The target is an Rrf2 family transcriptional regulator from Levilactobacillus.

Target sequence: MKYSYKLSDAIHILVYIYIAPQGLLDSQTIAASIGANPSVVRRLMATLKHTGLIISHAGAAEPRLACDPHDITLLEVARAVEPGQMLYHVDPRTNADCPVGAHIQQTLDAAYTRIQRAAEAEMRQLTVADMIQDVQDRHQQVS

Starting minibinder: MEKEIKKLRKNFLKMAKESDSILLADFFEHRAKHLLKEAKGKDKERLEALLKIIRERKAYLRKKKREKEKENNQ

The two are predicted to dock like this:
Amino acid sequence: MKYSYKLSDAIHILVYIYIAPQGLLDSQTIAASIGANPSVVRRLMATLKHTGLIISHAGAAEPRLACDPHDITLLEVARAVEPGQMLYHVDPRTNADCPVGAHIQQTLDAAYTRIQRAAEAEMRQLTVADMIQDVQDRHQQVS
Amino acid sequence: MEKEIKKLRKNFLKMAKESDSILLADFFEHRAKHLLKEAKGKDKERLEALLKIIRERKAYLRKKKREKEKENNQ
């Protein structure tokens, strides 16, 4: 089983830089929050900057969101850090000489496309603001 | 590490003058504890002193929050 954490880490970065205090926004400190190497965080932040989700200047360690977090959907974040990623992939090795093998790839492509569209529709409804609010609410309950 | 600790303390004190946020104080405490894991000698002492200041601030803020909630629930 193989998991990618790019979306999770990207959302963590966006939430962190929005709510954390000045002076704690360098990549080393962000990496400590995630539990990842600073190089992983720097690469993700470079991607987020390149795709227009954060604004930062080299050496300043003062990143900020490029726009209102209510306007940043989880779908936009996913597309920024894992462009073209599908949840499921049809196996290209199917044997076309079999009645099942001749058709199963098209059948699964249609099913997986439907699943992908449903997931993306939900991701379009979820925002970075929602993630920020949920984190803050949960922290307030235990503080 | 000494430079990082001085900056962390400065930034905490600036934040504390401007905000009564327990959440923001928690960020400073977490960073100080993280640095403490690798700190030795005088750096360890500096971080322990900073943690004491942060924790005292948080205790004060929690008391203030409880008193305000008690008034609002009357």

None of these binders has been made or tested, so the structures and binding effects alike are predictions.

## Round 1: L23M and H30F

Both mutations sit on the binder's second helix, where L23 rests against the target's H139 and H30 grazes its A32. The pair is predicted to stabilize binding and is carried forward. M23 reaches the target's I19 and Q136 as well as H139, while F30 lies against A32 and S33. A longer, flexible chain and a greasier ring probably bury more surface, though we cannot divide the credit.

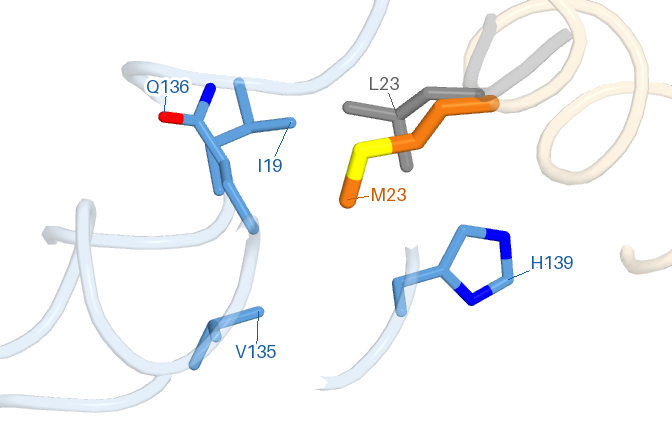
L23M beside the target's I19, V135, Q136 and H139, with the old side chain gray, the new one orange and target residues blue. Throughout, dashed lines are the polar contacts of just the one model drawn; only those that persist from model to model count as bonds in the text.

## Round 2: L8G and M23L

L8, on the binder's first helix, only brushes the target's L24, while M23 touches I19, Q136 and H139. The prediction is a probable wash, and neither mutation is kept. G8 has no steady contact, L23 gives up Q136, and the binder's R31 gains a salt bridge to the target's D26. These differences may be minor, or may cancel.

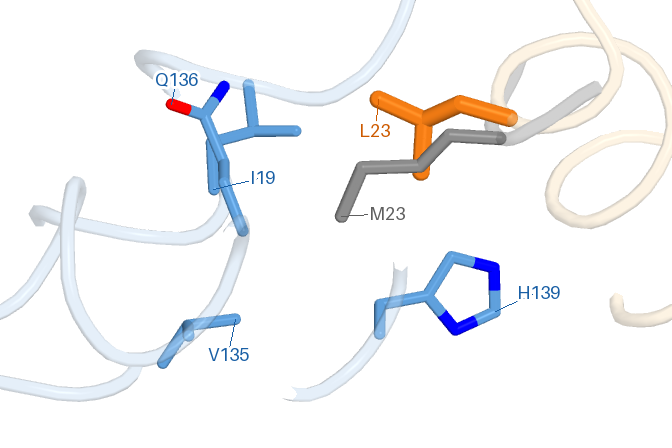
M23L with the target's I19, V135, Q136 and H139.

## Round 3: M23L and F27Y

The binder's M23 again becomes leucine, and F27, nestled against the target's Y16, I19, A20 and P21, gains a hydroxyl. Predicted affinity is far lower than for the best design so far. The model finds no convincing placement for the binder, so there are no contacts to read. Since L23 was tolerated in round 2, I suspect the tyrosine, whose hydroxyl may fit poorly against this largely nonpolar patch.

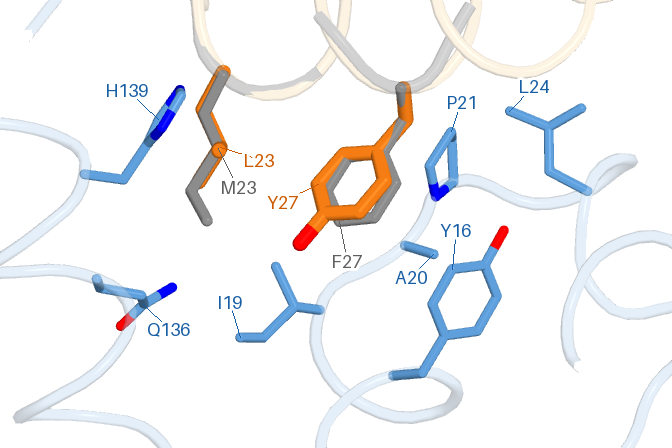
F27Y and M23L with the target's Y16, I19, A20, P21, L24, Q136 and H139.

## Round 4: M23F and F28I

Here we examine a ring in place of M23, which lies by the target's I19, Q136 and H139, and a branched chain in place of F28, which covers the target's P21 and L24. Modelled binding is greatly diminished, again without a reliable pose. Phenylalanine may be too bulky at 23, or isoleucine too short at 28.

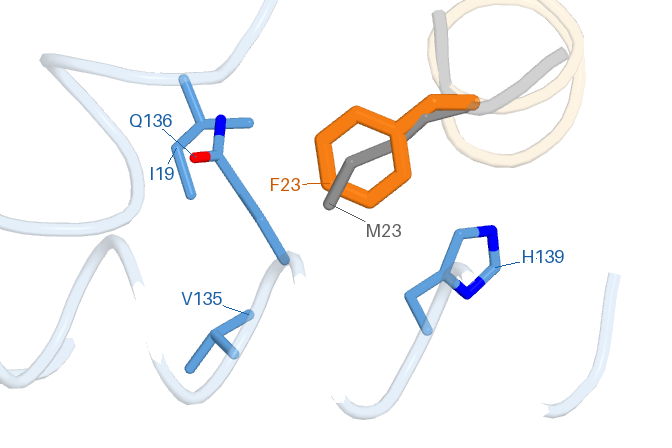
M23F with the target's I19, V135, Q136 and H139.

## Round 5: D26E and F28Y

The binder's D26 both hydrogen-bonds to and packs against the target's H139, and F28 sits on the target's P21 and L24. With these mutations, the binder is expected to bind worse. E26 keeps the hydrogen bond but loses the packing, while Y28 retains the same neighbours. The longer acid may fit less snugly, though the added hydroxyl could also carry a cost.

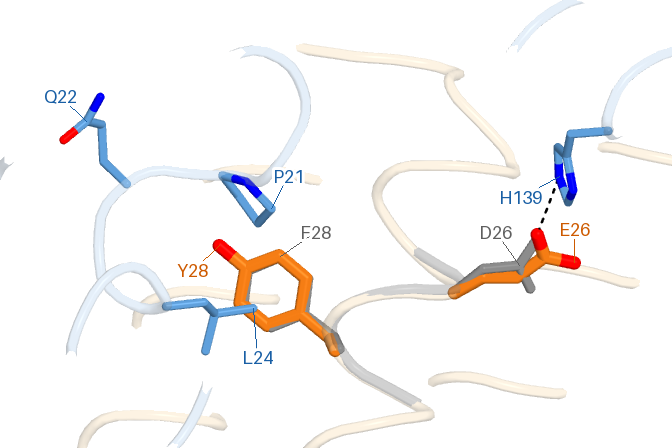
F28Y and D26E with the target's P21, Q22, L24 and H139.

## Round 6: L24F and K65R

The binder's L24 leans on the target's P21, and K65, on the third helix, just reaches Q140. The computed verdict is stabilizing, and both mutations join the best design so far. F24 stays on P21, and R65 hydrogen-bonds to the backbone of the target's S143. Aromatic rings pack well on proline, and arginine offers a spread of hydrogen-bond donors, so either could contribute.

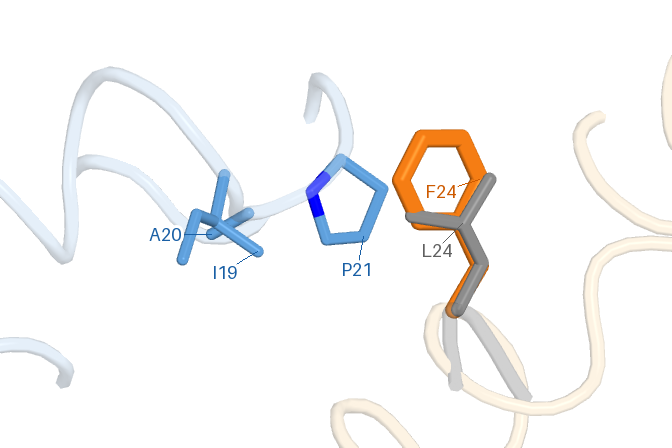
L24F with the target's I19, A20 and P21.

## Round 7: F24L and R62Q

This round returns the binder's F24, on the target's P21, to leucine and replaces R62, which skims S143. The model points to a probable impairment. L24 and Q62 keep those same partners, so the contacts alone do not explain it. The result fits a preference for a ring at 24, but losing the charge at 62 may matter too.

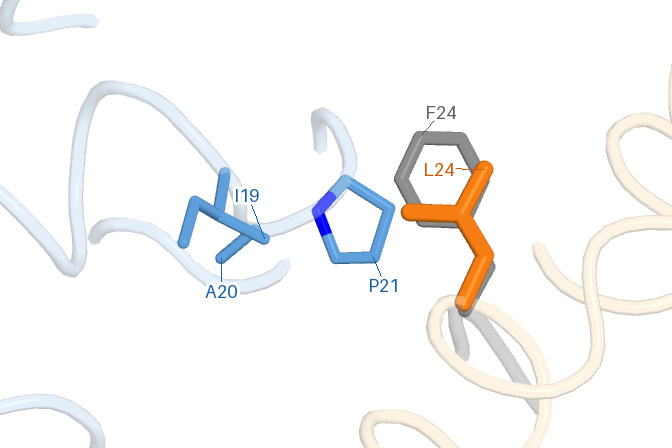
F24L with the target's I19, A20 and P21.

## Round 8: F27I and F28T

Two neighbouring binder rings are replaced: F27, against the target's Y16, I19, A20 and P21, and F28, against its P21 and L24. Affinity is predicted to be much lower. I27 lets go of I19, and T28 hardly reaches either partner. Short, beta-branched side chains probably leave this surface poorly covered, and they also suit a helix less well.

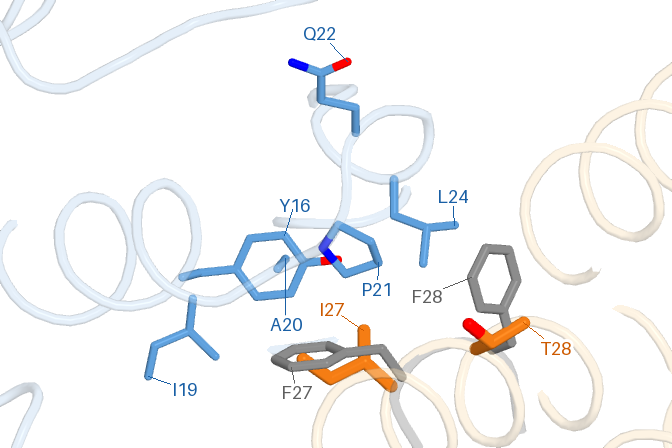
F27I and F28T with the target's Y16, I19, A20, P21, Q22 and L24.

## Round 9: E4K and F24Y

On the binder's first helix, E4 has a glancing contact with the target's Q28, while F24 rests on P21. Computed binding is essentially unaffected, and the pair is set aside. K4 hydrogen-bonds to Q28, and Y24 stays on P21. Position 24 seems to accept either ring, and an exposed hydrogen bond may gain little over bonding to water.

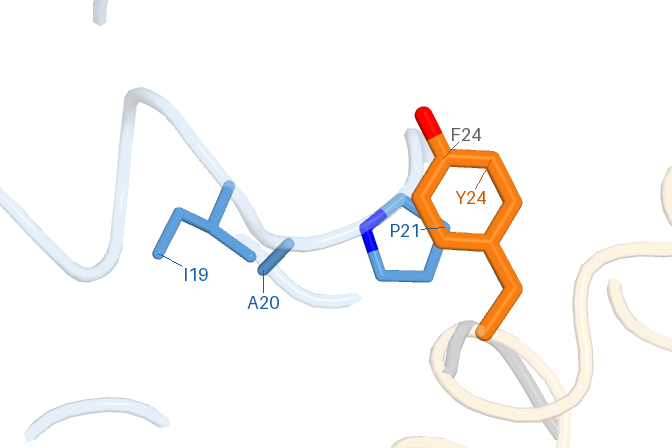
F24Y with the target's I19, A20 and P21.

## Round 10: D26T and R65M

Both binder residues make hydrogen bonds, D26 to the target's H139, which it also packs against, and R65 to the backbone of S143. The model suggests this variant binds worse. Neither T26 nor M65 holds a steady contact. The binder's N11 picks up a hydrogen bond to the backbone of the target's G23, apparently too little to compensate.

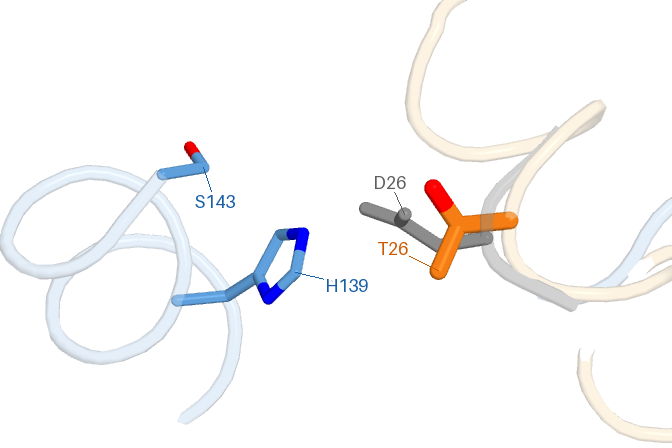
D26T with the target's H139 and S143.

## Round 11: F27M and R31K

The binder's F27 contacts the target's Y16, I19, A20 and P21, while R31 lies along the target's L24 and T29 and hydrogen-bonds to T29. The pair is predicted to be strongly stabilizing and is carried forward.

M27 touches only Y16 and A20. K31 keeps arginine's contacts and adds a salt bridge to the target's D26, and the binder's N11 settles against G23. The salt bridge is a tempting explanation, but arginine made one in round 2 without a net gain. Slimmer side chains may also let the helix seat better, and neither mutation is tried alone.

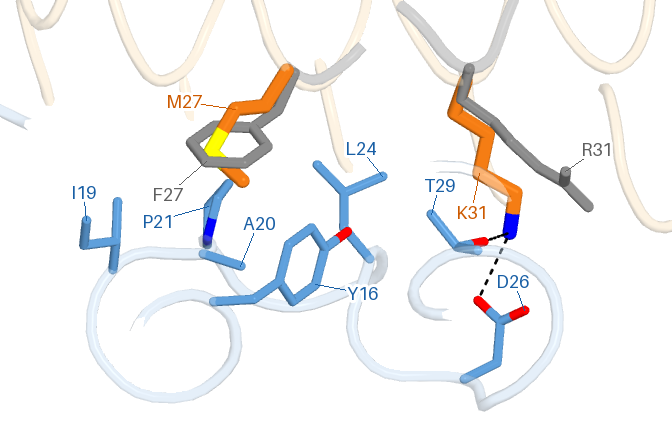
F27M and R31K with the target's Y16, I19, A20, P21, L24, D26 and T29.

## Round 12: K3E and K70R

K3 and K70 lie near opposite ends of the binder, and neither steadily touches the target. The computed outcome is a wash, so the best design so far stands. E3 and R70 stay clear of the interface too, which probably explains why even a charge reversal goes unnoticed.

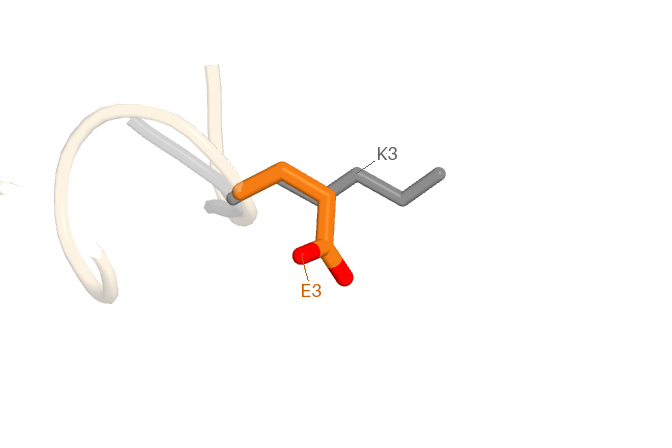
K3E, with no target residue near enough to draw.

## Round 13: F30Y and K31F

The binder's F30 covers the target's A32 and S33, and K31 packs on the target's L24 and T29, with a hydrogen bond to T29 and a salt bridge to D26. Modelled affinity falls far below that of the best design so far. Y30 trades its packing for a hydrogen bond to the A32 backbone. F31 touches the target's Y16, L24, T29 and A32, and M27 now reaches P21. This broader nonpolar contact apparently cannot make up for losing lysine's polar bonds and the packing at 30.

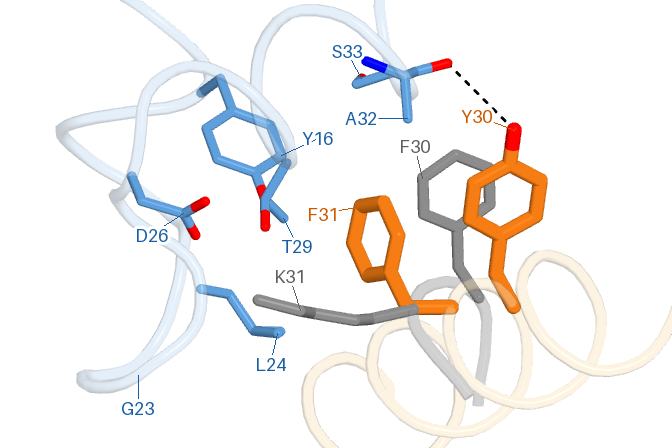
K31F and F30Y with the target's Y16, G23, L24, D26, T29, A32 and S33.

## Round 14: M23L and F28A

In the current design, the binder's M23 touches the target's I19 and H139, and F28 spans its P21 and L24. These mutations sharply diminish predicted binding. L23 keeps both partners, but A28 only grazes the target's L24, and the binder's N11 leaves G23. With leucine tolerated in round 2, the missing ring is the likelier cause.

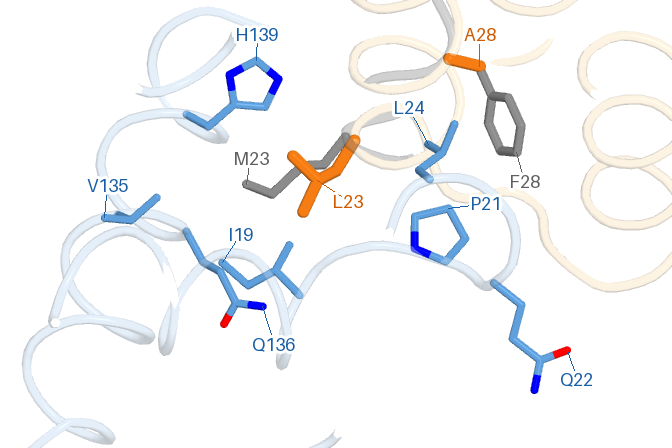
M23L and F28A with the target's I19, P21, Q22, L24, V135, Q136 and H139.

## Round 15: R62Q and R65S

On the binder's third helix, R62 brushes the target's S143 and R65 hydrogen-bonds to its backbone. Without these arginines, the binder is expected to bind worse, and the pair is dropped. Neither Q62 nor S65 keeps a steady contact, presumably because the shorter chains cannot span the gap.

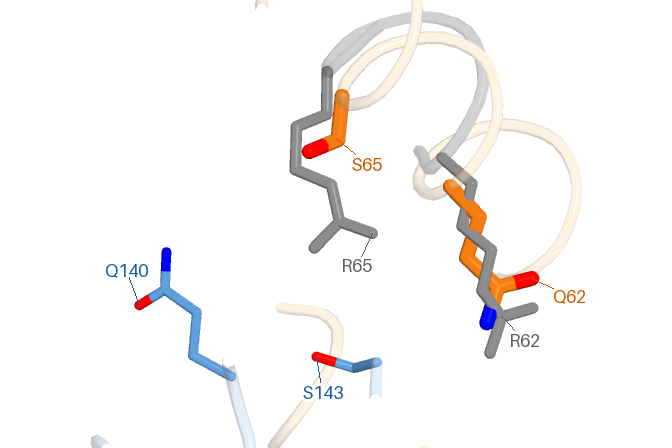
R65S and R62Q with the target's Q140 and S143.

## Round 16: F30I and R65M

The binder's F30 sits on the target's A32 and S33, and R65 bonds to the S143 backbone. The computed verdict is strongly destabilizing. Both I30 and M65 lose their hold on the target. R65M was part of a milder loss in round 10, which hints that position 30 matters and that hydrophobicity without the ring's reach is not enough.

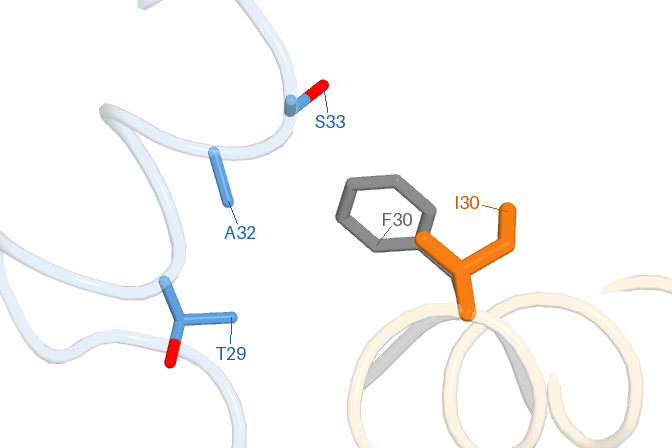
F30I with the target's T29, A32 and S33.

## Round 17: F30H and K31R

Two binder positions revert to their starting residues: F30, on the target's A32 and S33, and K31, which engages the target's L24, D26 and T29. The prediction is a large impairment. H30 touches only A32, and R31 keeps L24 and T29 but lacks the salt bridge. This supports the value of F30 and K31 together, without separating them.

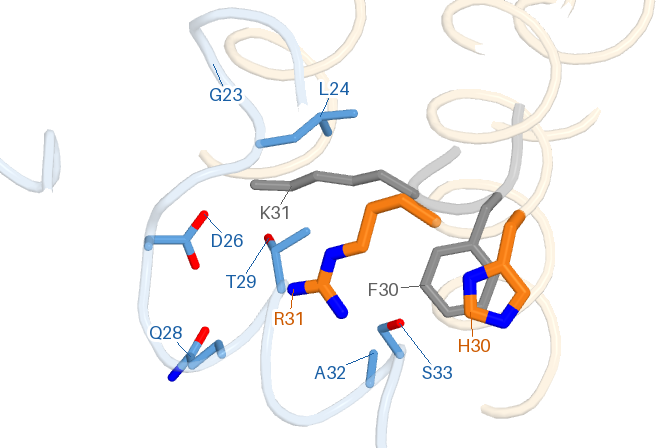
K31R and F30H with the target's G23, L24, D26, Q28, T29, A32 and S33.

## What the target wants

The best design overall comes from round 11. It carries L23M, L24F, F27M, F30F's neighbouring change R31K, H30F and K65R, and is predicted to bind far better than the start, with a confidently modelled interface.

Final sequence: MEKEIKKLRKNFLKMAKESDSIMFADMFEFKAKHLLKEAKGKDKERLEALLKIIRERKAYLRKKRREKEKENNQ

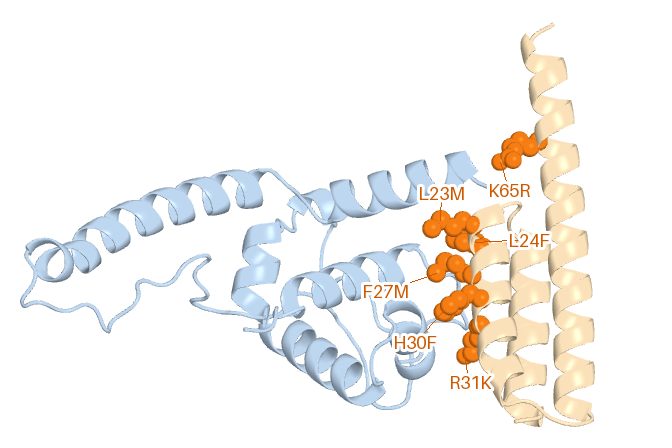
The final complex, with the target pale blue, the binder pale orange and side chains that differ from the start as orange spheres.

The predictions favor an interface carried by the binder's second helix, though paired mutations make each preference an inference. Around the target's Y16, I19, A20, P21 and L24, they favor an aromatic ring at binder position 24, methionine at 27 and phenylalanine at 28. Methionine at 23 suits the target's I19 and H139, with leucine apparently tolerated, and phenylalanine at 30 covers A32 and S33.

Polar partners complete the fit: aspartate at binder position 26 for the target's H139, lysine at 31 for its D26 and T29, and arginine at 65 for the S143 backbone. The binder's N11, K14 and H34 also touch the target, at G23, Q22 and A32 respectively, but were never varied.

The predictions argue against shrinking the binder's rings at 28 and 30, adding a hydroxyl to a ring at 27, 28 or 30, and giving up the polar contacts at 26, 31 and 65. The substitutions tried near the binder's ends appear to offer little.